The target is a bacterial lipocalin-like domain-containing protein.

Target sequence: MDPLLQHWIHSHEEDTDTEMVFRPASFNFPPARGRKGFELSPDGALIDYGIGPADRRQQTSGKWKRTGDDLTLDAGARRVLKIVSVSNDRLVAKK

Starting nanobody, numbered sequentially along the chain: DVQLQASGGGSVQAGGSLRLSCVASQNLSRFNVVGWYRQVPGSQRERVALIINGVISYAGSVEGRFTISRDNAKNSIYLQMNNLKPEDSAVYYCRAESTDGYWGQGTQVTVSS

Co-folded model of the target and the binder:
Amino acid sequence: MDPLLQHWIHSHEEDTDTEMVFRPASFNFPPARGRKGFELSPDGALIDYGIGPADRRQQTSGKWKRTGDDLTLDAGARRVLKIVSVSNDRLVAKK
Amino acid sequence: DVQLQASGGGSVQAGGSLRLSCVASQNLSRFNVVGWYRQVPGSQRERVALIINGVISYAGSVEGRFTISRDNAKNSIYLQMNNLKPEDSAVYYCRAESTDGYWGQGTQVTVSS
Repeated sequence: MDPLLQHWIHSHEEDTDTEMVFRPASFNFPPARGRKGFELSPDGALIDYGIGPADRRQQTSGKWKRTGDDLTLDAGARRVLKIVSVSNDRLVAKK
Repeated sequence: DVQLQASGGGSVQAGGSLRLSCVASQNLSRFNVVGWYRQVPGSQRERVALIINGVISYAGSVEGRFTISRDNAKNSIYLQMNNLKPEDSAVYYCRAESTDGYWGQGTQVTVSS
């Protein structure tokens, strides 16, 4: 079972200067104005959950892949996260 | 209004231990996030350890060495700091947050080599 295959939400409270922390969508997040995230499917499909113009939530479909520690997310704009660690309840990536 | 009072700082040699305490003027259970930050001069405050709706999260630089805990009966938050390093020298601040966030006054930790 690949722990990457789930809906990840940015837990910005847990960030450091160099690292971002993500938690599963089931995590009991404290209140926030909005939270970015992404969902990784086994077939390579990606859903990006972003904040669009005028602070509107938006979803963009795309593709993802992992090569070593590089997690590539491509939903119109390409983004690469360097995975530091991943478990069922936590994903840590370099900024 | 919520007041947080931090204490327990001091000077220790590298490898030593300190225990920080933070006493809240109100029941801690009303807060979604409680924990500790630290700051060195010229830098922003950085997260050290948080309890987020009951889930503990540490900065990577302190994981395995620091332990955060809370005692709701005493309205207190603690930070046990073991195997201290010179890089841990900073002013440590406790924080409690729900809709609004509150900071304690700092307590200085100085670790000499």

Every structure and every change in binding described here is computed from predicted interfaces, and none has been measured.

The first trial is G101I, and predicted affinity for the target is neither gained nor lost. Position 101 lies in the nanobody's CDR3, where neither glycine nor isoleucine makes a lasting contact with the target. The extra hydrocarbon apparently has nothing to bury itself against, and the starting design remains the parent, the best design so far and the one on which the next mutation is made.

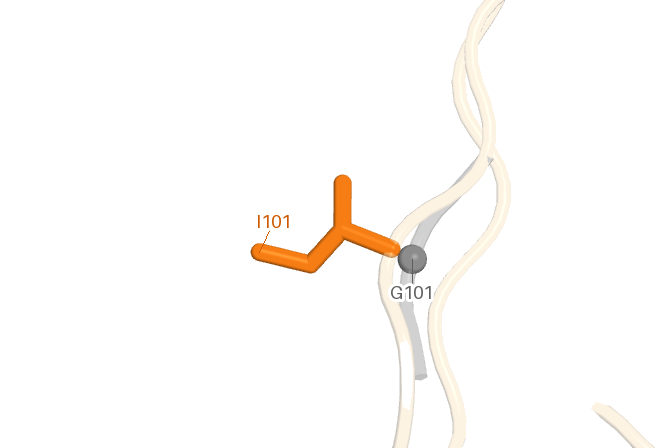
G101I, with no target residue near enough to draw; in the close-ups the old side chain is gray, the new one orange and target residues blue. Here and below, any dashes link polar atoms that lie close in one sampled model; a bond that most other predictions lack is treated as absent in the text.

Checked computationally, I52M in CDR2 looks like a downgrade. The parent's I52 rests against the target's helical E14 and against F27 and P30 in a target loop, while the methionine variant cannot be placed reliably. Methionine is also hydrophobic, so the likely problem is shape: a long, flexible chain replaces a compact, branched one. Isoleucine stays.

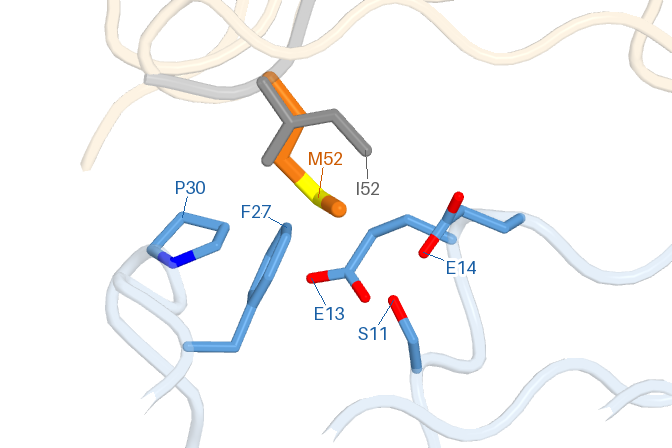
I52M with target residues S11, E13, E14, F27 and P30.

The CDR2 pair V55A and S57D seems to hurt predicted binding badly. In the parent, V55 leans on the target's F27 and S57 hydrogen-bonds to its E14; the variant has no dependable binding mode. Alanine would cover less of the aromatic ring, and aspartate would put a negative charge beside a glutamate. Either could be responsible, and both are dropped.

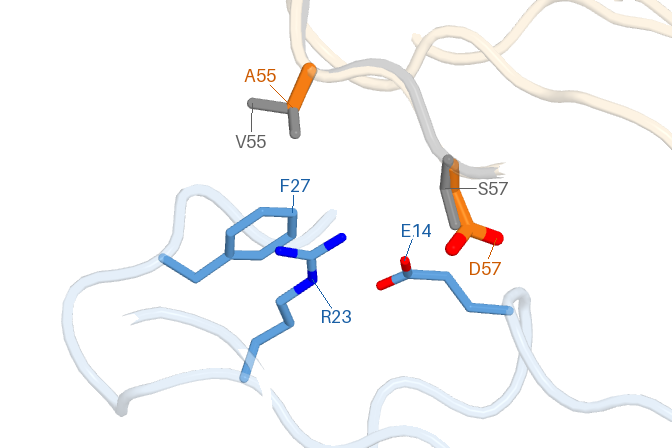
V55A and S57D laid onto the parent's pose, with target residues E14, R23 and F27.

Relative to the parent, L28I is expected to bind about the same. This CDR1 residue has no persistent contact with the target as either isomer, so moving the branch point probably changes nothing the target can feel. The parent keeps its leucine.

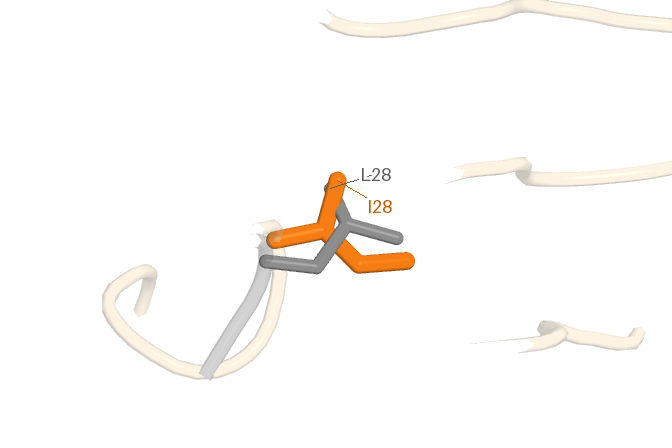
L28I, with no target residue close enough to be drawn.

Together, L50F in CDR2 and E97W in CDR3 stabilize the modelled complex. L50 lay against the target's E13, whereas F50 lies against E14. E97 had no stable partner, but W97 settles against the target's H12 and E13 and hydrogen-bonds to the E13 backbone. Aromatic faces can cover the methylene stems of glutamates, and removing an acid near this acidic helix may help too.

The whole pose shifts as well. The nanobody's V33 moves from P30 to E13, and its framework Y37 gains hydrogen bonds to the backbone of E13 and D15, while I52 leaves P30 and S57 lets go of E14. The gain cannot be assigned to either mutation alone, and the double mutant becomes the parent.

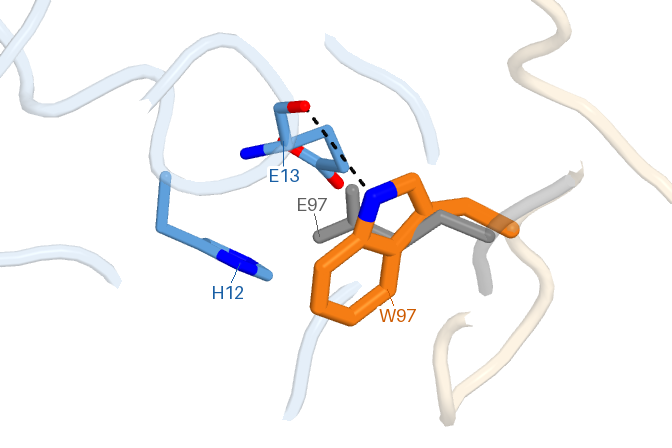
E97W, with the old nanobody laid onto the new pose and target residues H12 and E13 drawn.

The combination of I52V and V55L is predicted to weaken binding sharply. Both parent residues touch the target's F27, with I52 also reaching E14, and the variant finds no convincing position on the target. Shortening one side chain while lengthening its neighbor evidently does not preserve the fit, although this trial cannot say which matters more. Neither is kept.

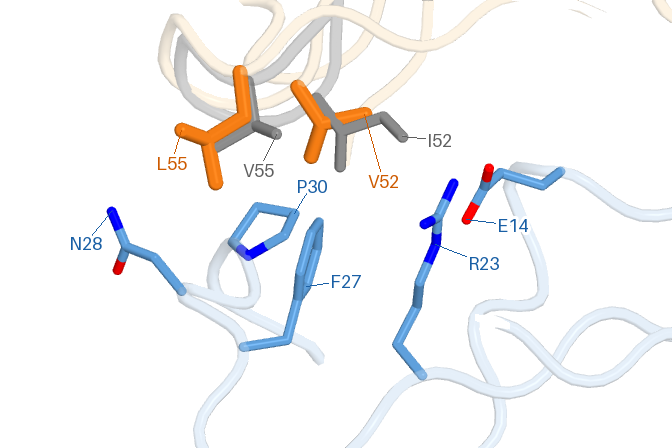
I52V and V55L laid onto the parent's pose, with target residues E14, R23, F27, N28 and P30.

With F50Y, a great deal of predicted affinity is lost. The parent's F50 sits against the target's E14, and adding a single hydroxyl leaves the model without a credible complex. My inference is that the ring tip is closely confined, so that the hydroxyl either clashes or is buried without a good partner. Phenylalanine is retained.

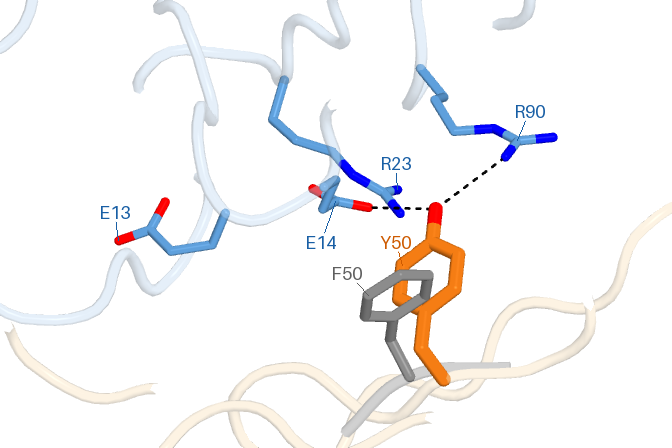
F50Y with target residues E13, E14, R23 and R90.

In silico, W97L with T99K, both in CDR3, looks like a major downgrade. T99 has no regular contact to lose, but W97 covers the target's H12 and E13 and bonds to the helix backbone. The variant's placement is too uncertain to read contacts from. Leucine lacks both the broad ring and its NH, which makes it the natural suspect, though the lysine may contribute. The parent is unchanged.

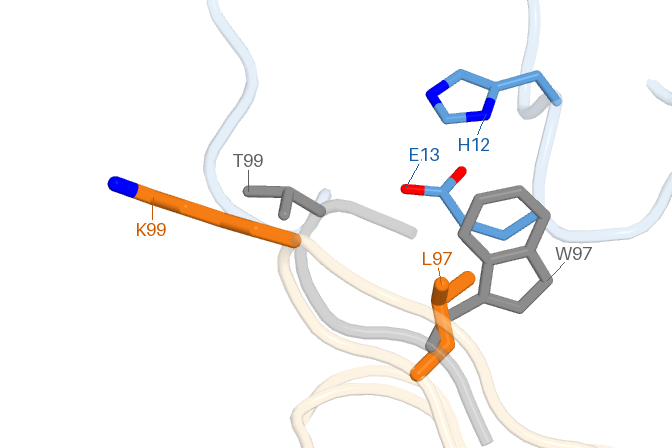
W97L and T99K with target residues H12 and E13.

On its own, I52V appears very damaging to modelled binding. Valine keeps the branching of isoleucine and is only one carbon shorter, yet the arrangement in which I52 spans the target's E14 and F27 gives way to no well-defined complex. That carbon is probably needed to fill the space between helix and loop. This mutation could account for the earlier I52V and V55L result, leaving the effect of V55L unknown. I52 stays.

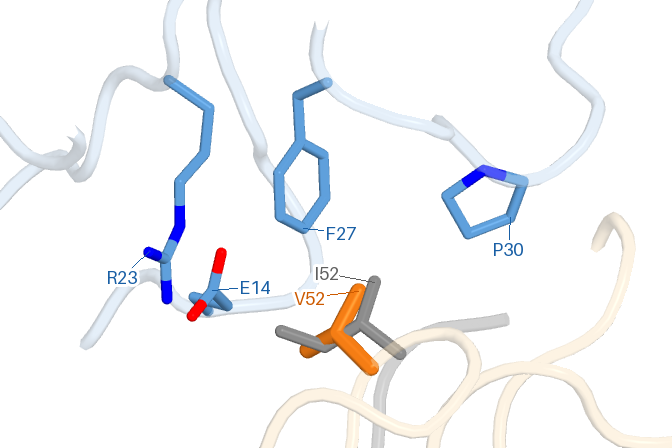
I52V with target residues E14, R23, F27 and P30.

Compared with the parent, W97F probably binds worse, by the model's estimate. Phenylalanine still lies against the target's E13, but the contact with H12 and the hydrogen bond to the E13 backbone are gone. That fits a smaller ring with no hydrogen-bond donor, and suggests that aromatic character supplies only part of what tryptophan offers here. W97 is kept.

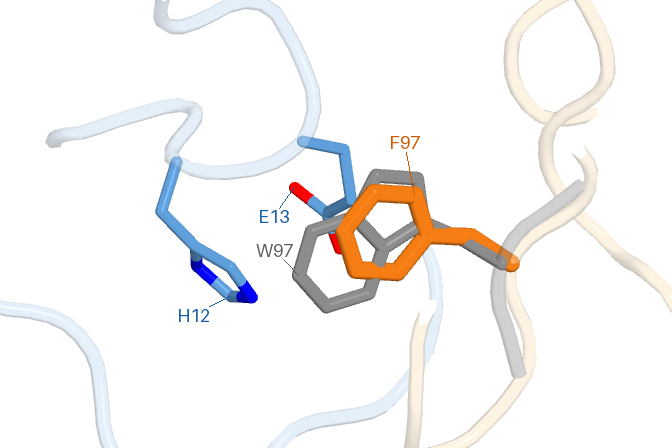
W97F with target residues H12 and E13.

Combining I52D and W97S strongly destabilizes the predicted complex. The parent uses I52 against the target's E14 and F27 and W97 against H12 and E13, and the variant has no trustworthy pose. Aspartate would bring a negative charge between a glutamate and a phenyl ring, while serine would leave the helix uncovered. Both positions have already proved sensitive to milder changes, and both mutations are discarded.

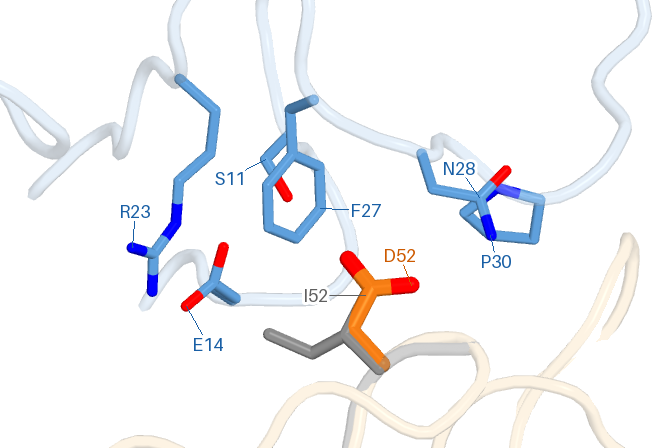
I52D laid onto the parent's pose, with target residues S11, E14, R23, F27, N28 and P30.

The CDR2 mutation S57W is predicted to strengthen binding. In the current parent, S57 hydrogen-bonds to the target's R23; tryptophan gives that up and lies against R90, on another strand. An indole is well suited to arginine, offering a broad surface for the aliphatic stem and an electron-rich face for the guanidinium group. That contact is presumably worth more than the serine's hydrogen bond, and W57 joins the parent.

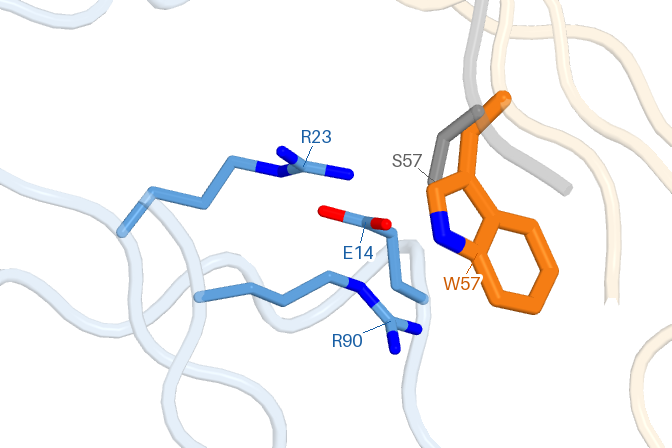
S57W with target residues E14, R23 and R90.

As a result of F50L and I52T, computed affinity falls steeply. F50 and I52 both bear on the target's E14, with I52 also touching F27, and the variant cannot be located with any assurance. Leucine restores the smaller starting residue, while threonine is valine-sized and more polar. Given the I52V result, threonine alone might suffice, but the two effects are not separated. The parent stands.

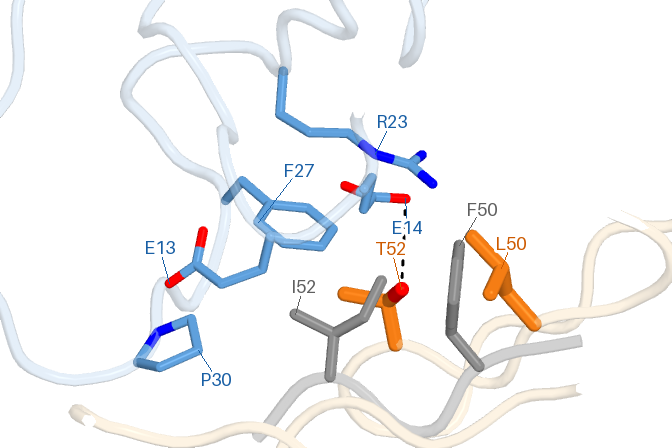
F50L and I52T with target residues E13, E14, R23, F27 and P30.

Modelled together, N53Y in CDR2 and W97K look like a severe downgrade. The parent's N53 hydrogen-bonds to the target's N28, including its backbone, and touches P30, while W97 holds the helix at H12 and E13. No reliable pose emerges for the variant. Tyrosine could hardly reproduce the short amide's geometry, and any attraction between lysine and the acidic helix is not enough to rescue the pair. Neither is carried forward.

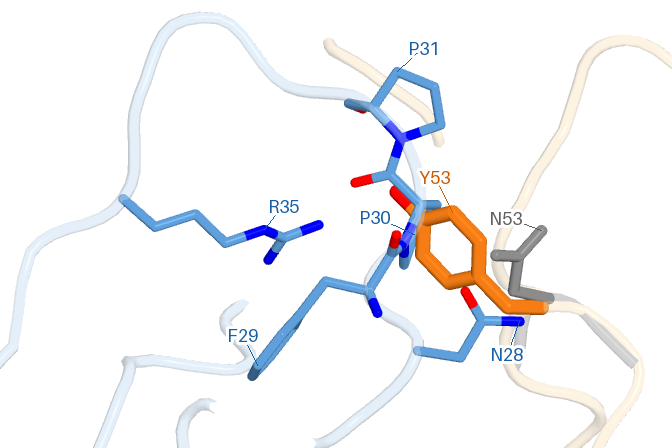
N53Y laid onto the parent's pose, with target residues N28, F29, P30, P31 and R35.

The pair F50Q and W57F seems to do serious harm to predicted binding. It alters both the ring against the target's E14 and the ring against R90, and the resulting complex is poorly determined. Glutamine replaces a flat, nonpolar face with a flexible polar chain, and phenylalanine would offer the arginine less surface. How the loss divides between them is unknown, and the parent keeps F50 and W57.

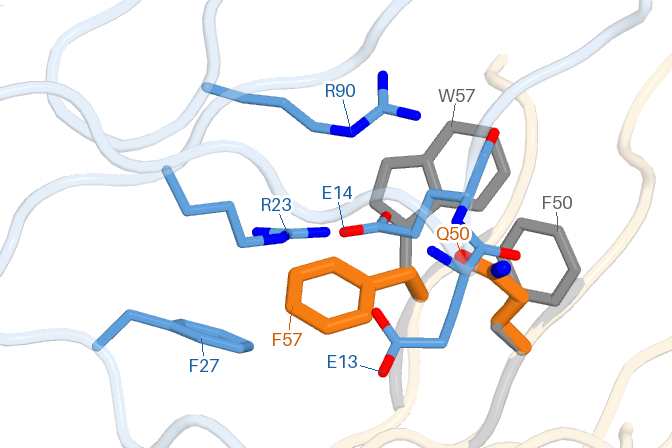
F50Q and W57F laid onto the parent's pose, with target residues E13, E14, R23, F27 and R90.

Relative to the parent, F50L with V55I is expected to bind far worse. The parent's contacts are F50 with the target's E14 and V55 with F27; the variant has no secure placement. Leucine served at position 50 in the starting design, but the shifted pose may depend on the ring. Isoleucine could also crowd F27, so the cause stays open, and both mutations are set aside.

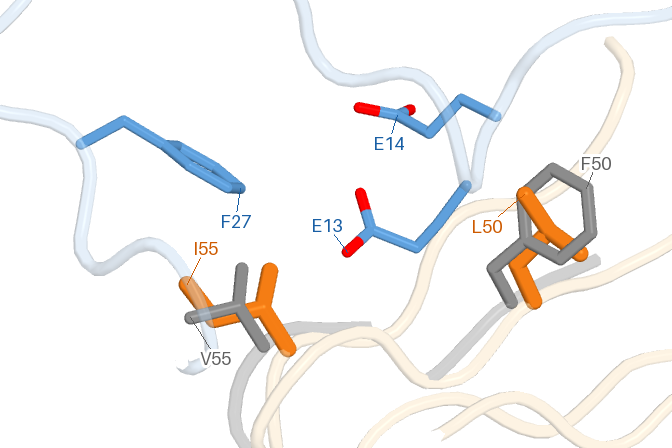
F50L and V55I with target residues E13, E14 and F27.

The CDR3 mutation T99I stabilizes the predicted complex. Threonine made no sustained contact, whereas isoleucine nestles against P31, A32 and R33 in the target's loop. A proline ring, an alanine methyl and an arginine stem form a plausible seat for a larger, nonpolar side chain. Elsewhere, the nanobody's V33 regains the target's P30, and N53 loses a hydrogen bond to N28 while keeping the one to its backbone. This variant becomes the parent.

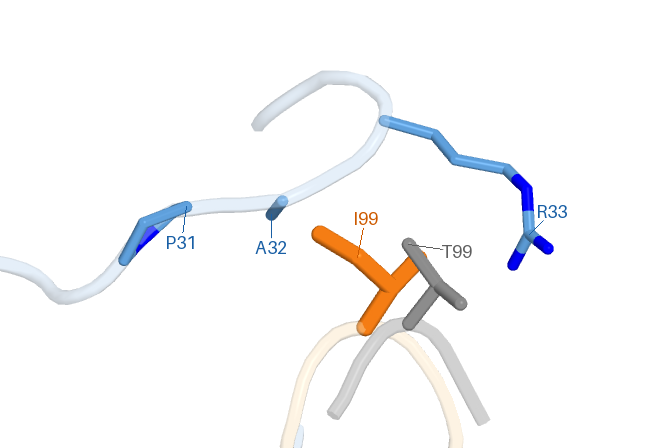
T99I with target residues P31, A32 and R33.

The model predicts that I52K greatly weakens binding. I52 again starts out against the target's E14 and F27, and the lysine variant yields no believable complex. Pairing with the nearby glutamates might seem attractive, but this site apparently needs close nonpolar filling, which a long, charged chain supplies poorly. Isoleucine remains.

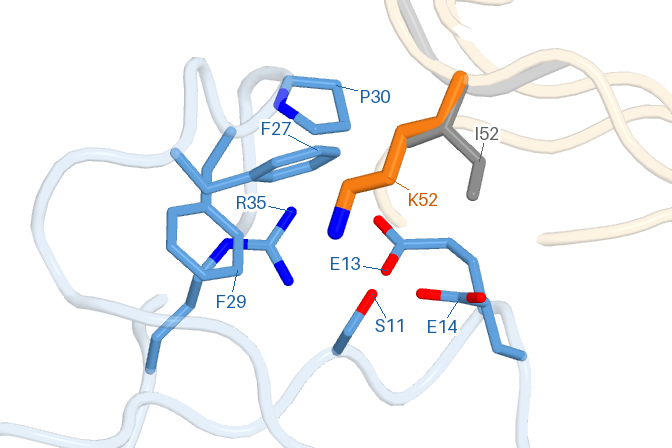
I52K laid onto the parent's pose, with target residues S11, E13, E14, F27, F29, P30 and R35.

With L28I, now made on the current parent, predicted affinity is essentially unchanged. Despite the altered interface, neither leucine nor isoleucine at this CDR1 position engages the target consistently, which agrees with the earlier result. The mutation is not adopted.

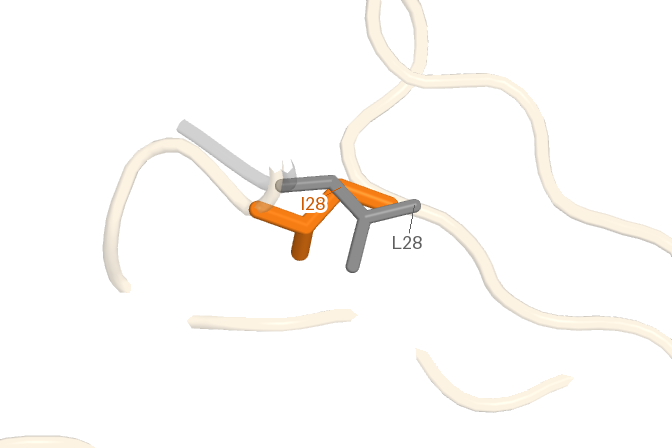
L28I on the current parent, with no target residue within drawing range.

The best design overall carries L50F, S57W, E97W and T99I. It is predicted to bind far better than the starting nanobody, and its interface is modelled with confidence.

Final sequence: DVQLQASGGGSVQAGGSLRLSCVASQNLSRFNVVGWYRQVPGSQRERVAFIINGVIWYAGSVEGRFTISRDNAKNSIYLQMNNLKPEDSAVYYCRAWSIDGYWGQGTQVTVSS

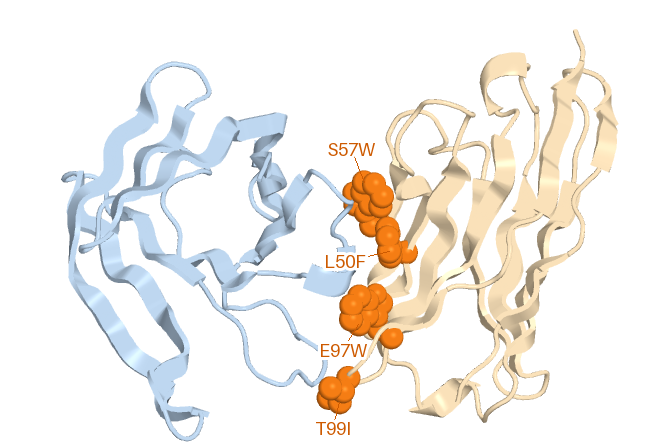
The whole final complex, with the target pale blue, the nanobody pale orange and the side chains that differ from the start as orange spheres.

What the predictions favor against this target is closely fitted aromatic and aliphatic side chains, even where the surface is charged. The target's H12 to E14 helix is best covered by tryptophan at nanobody position 97 and phenylalanine at 50. Position 52 wants isoleucine, bridging E14 and F27, with V55 beside it on F27. Tryptophan at 57 suits the target's R90, and isoleucine at 99 suits the P31 to R33 loop, next to where the nanobody's N32 and V33 meet P30.

Polar contacts surround this core in the final model. The nanobody's Y37, R47 and N53 hydrogen-bond to the target backbone at D15, E14 and N28 respectively, and its Q44 bonds to T18. R47 also forms a salt bridge with the target's E19, though it sits near the like-charged R90, and D100 pairs with the target's R33. None of these was mutated alone, so their individual worth is untested.

The predictions argue against shortening, lengthening or charging I52, adding a hydroxyl to F50, and shrinking W97. Replacements of N53 and V55 fared badly only alongside other mutations, which is weaker evidence for keeping them. The swaps at positions 28 and 101, away from the target, bring no predicted benefit.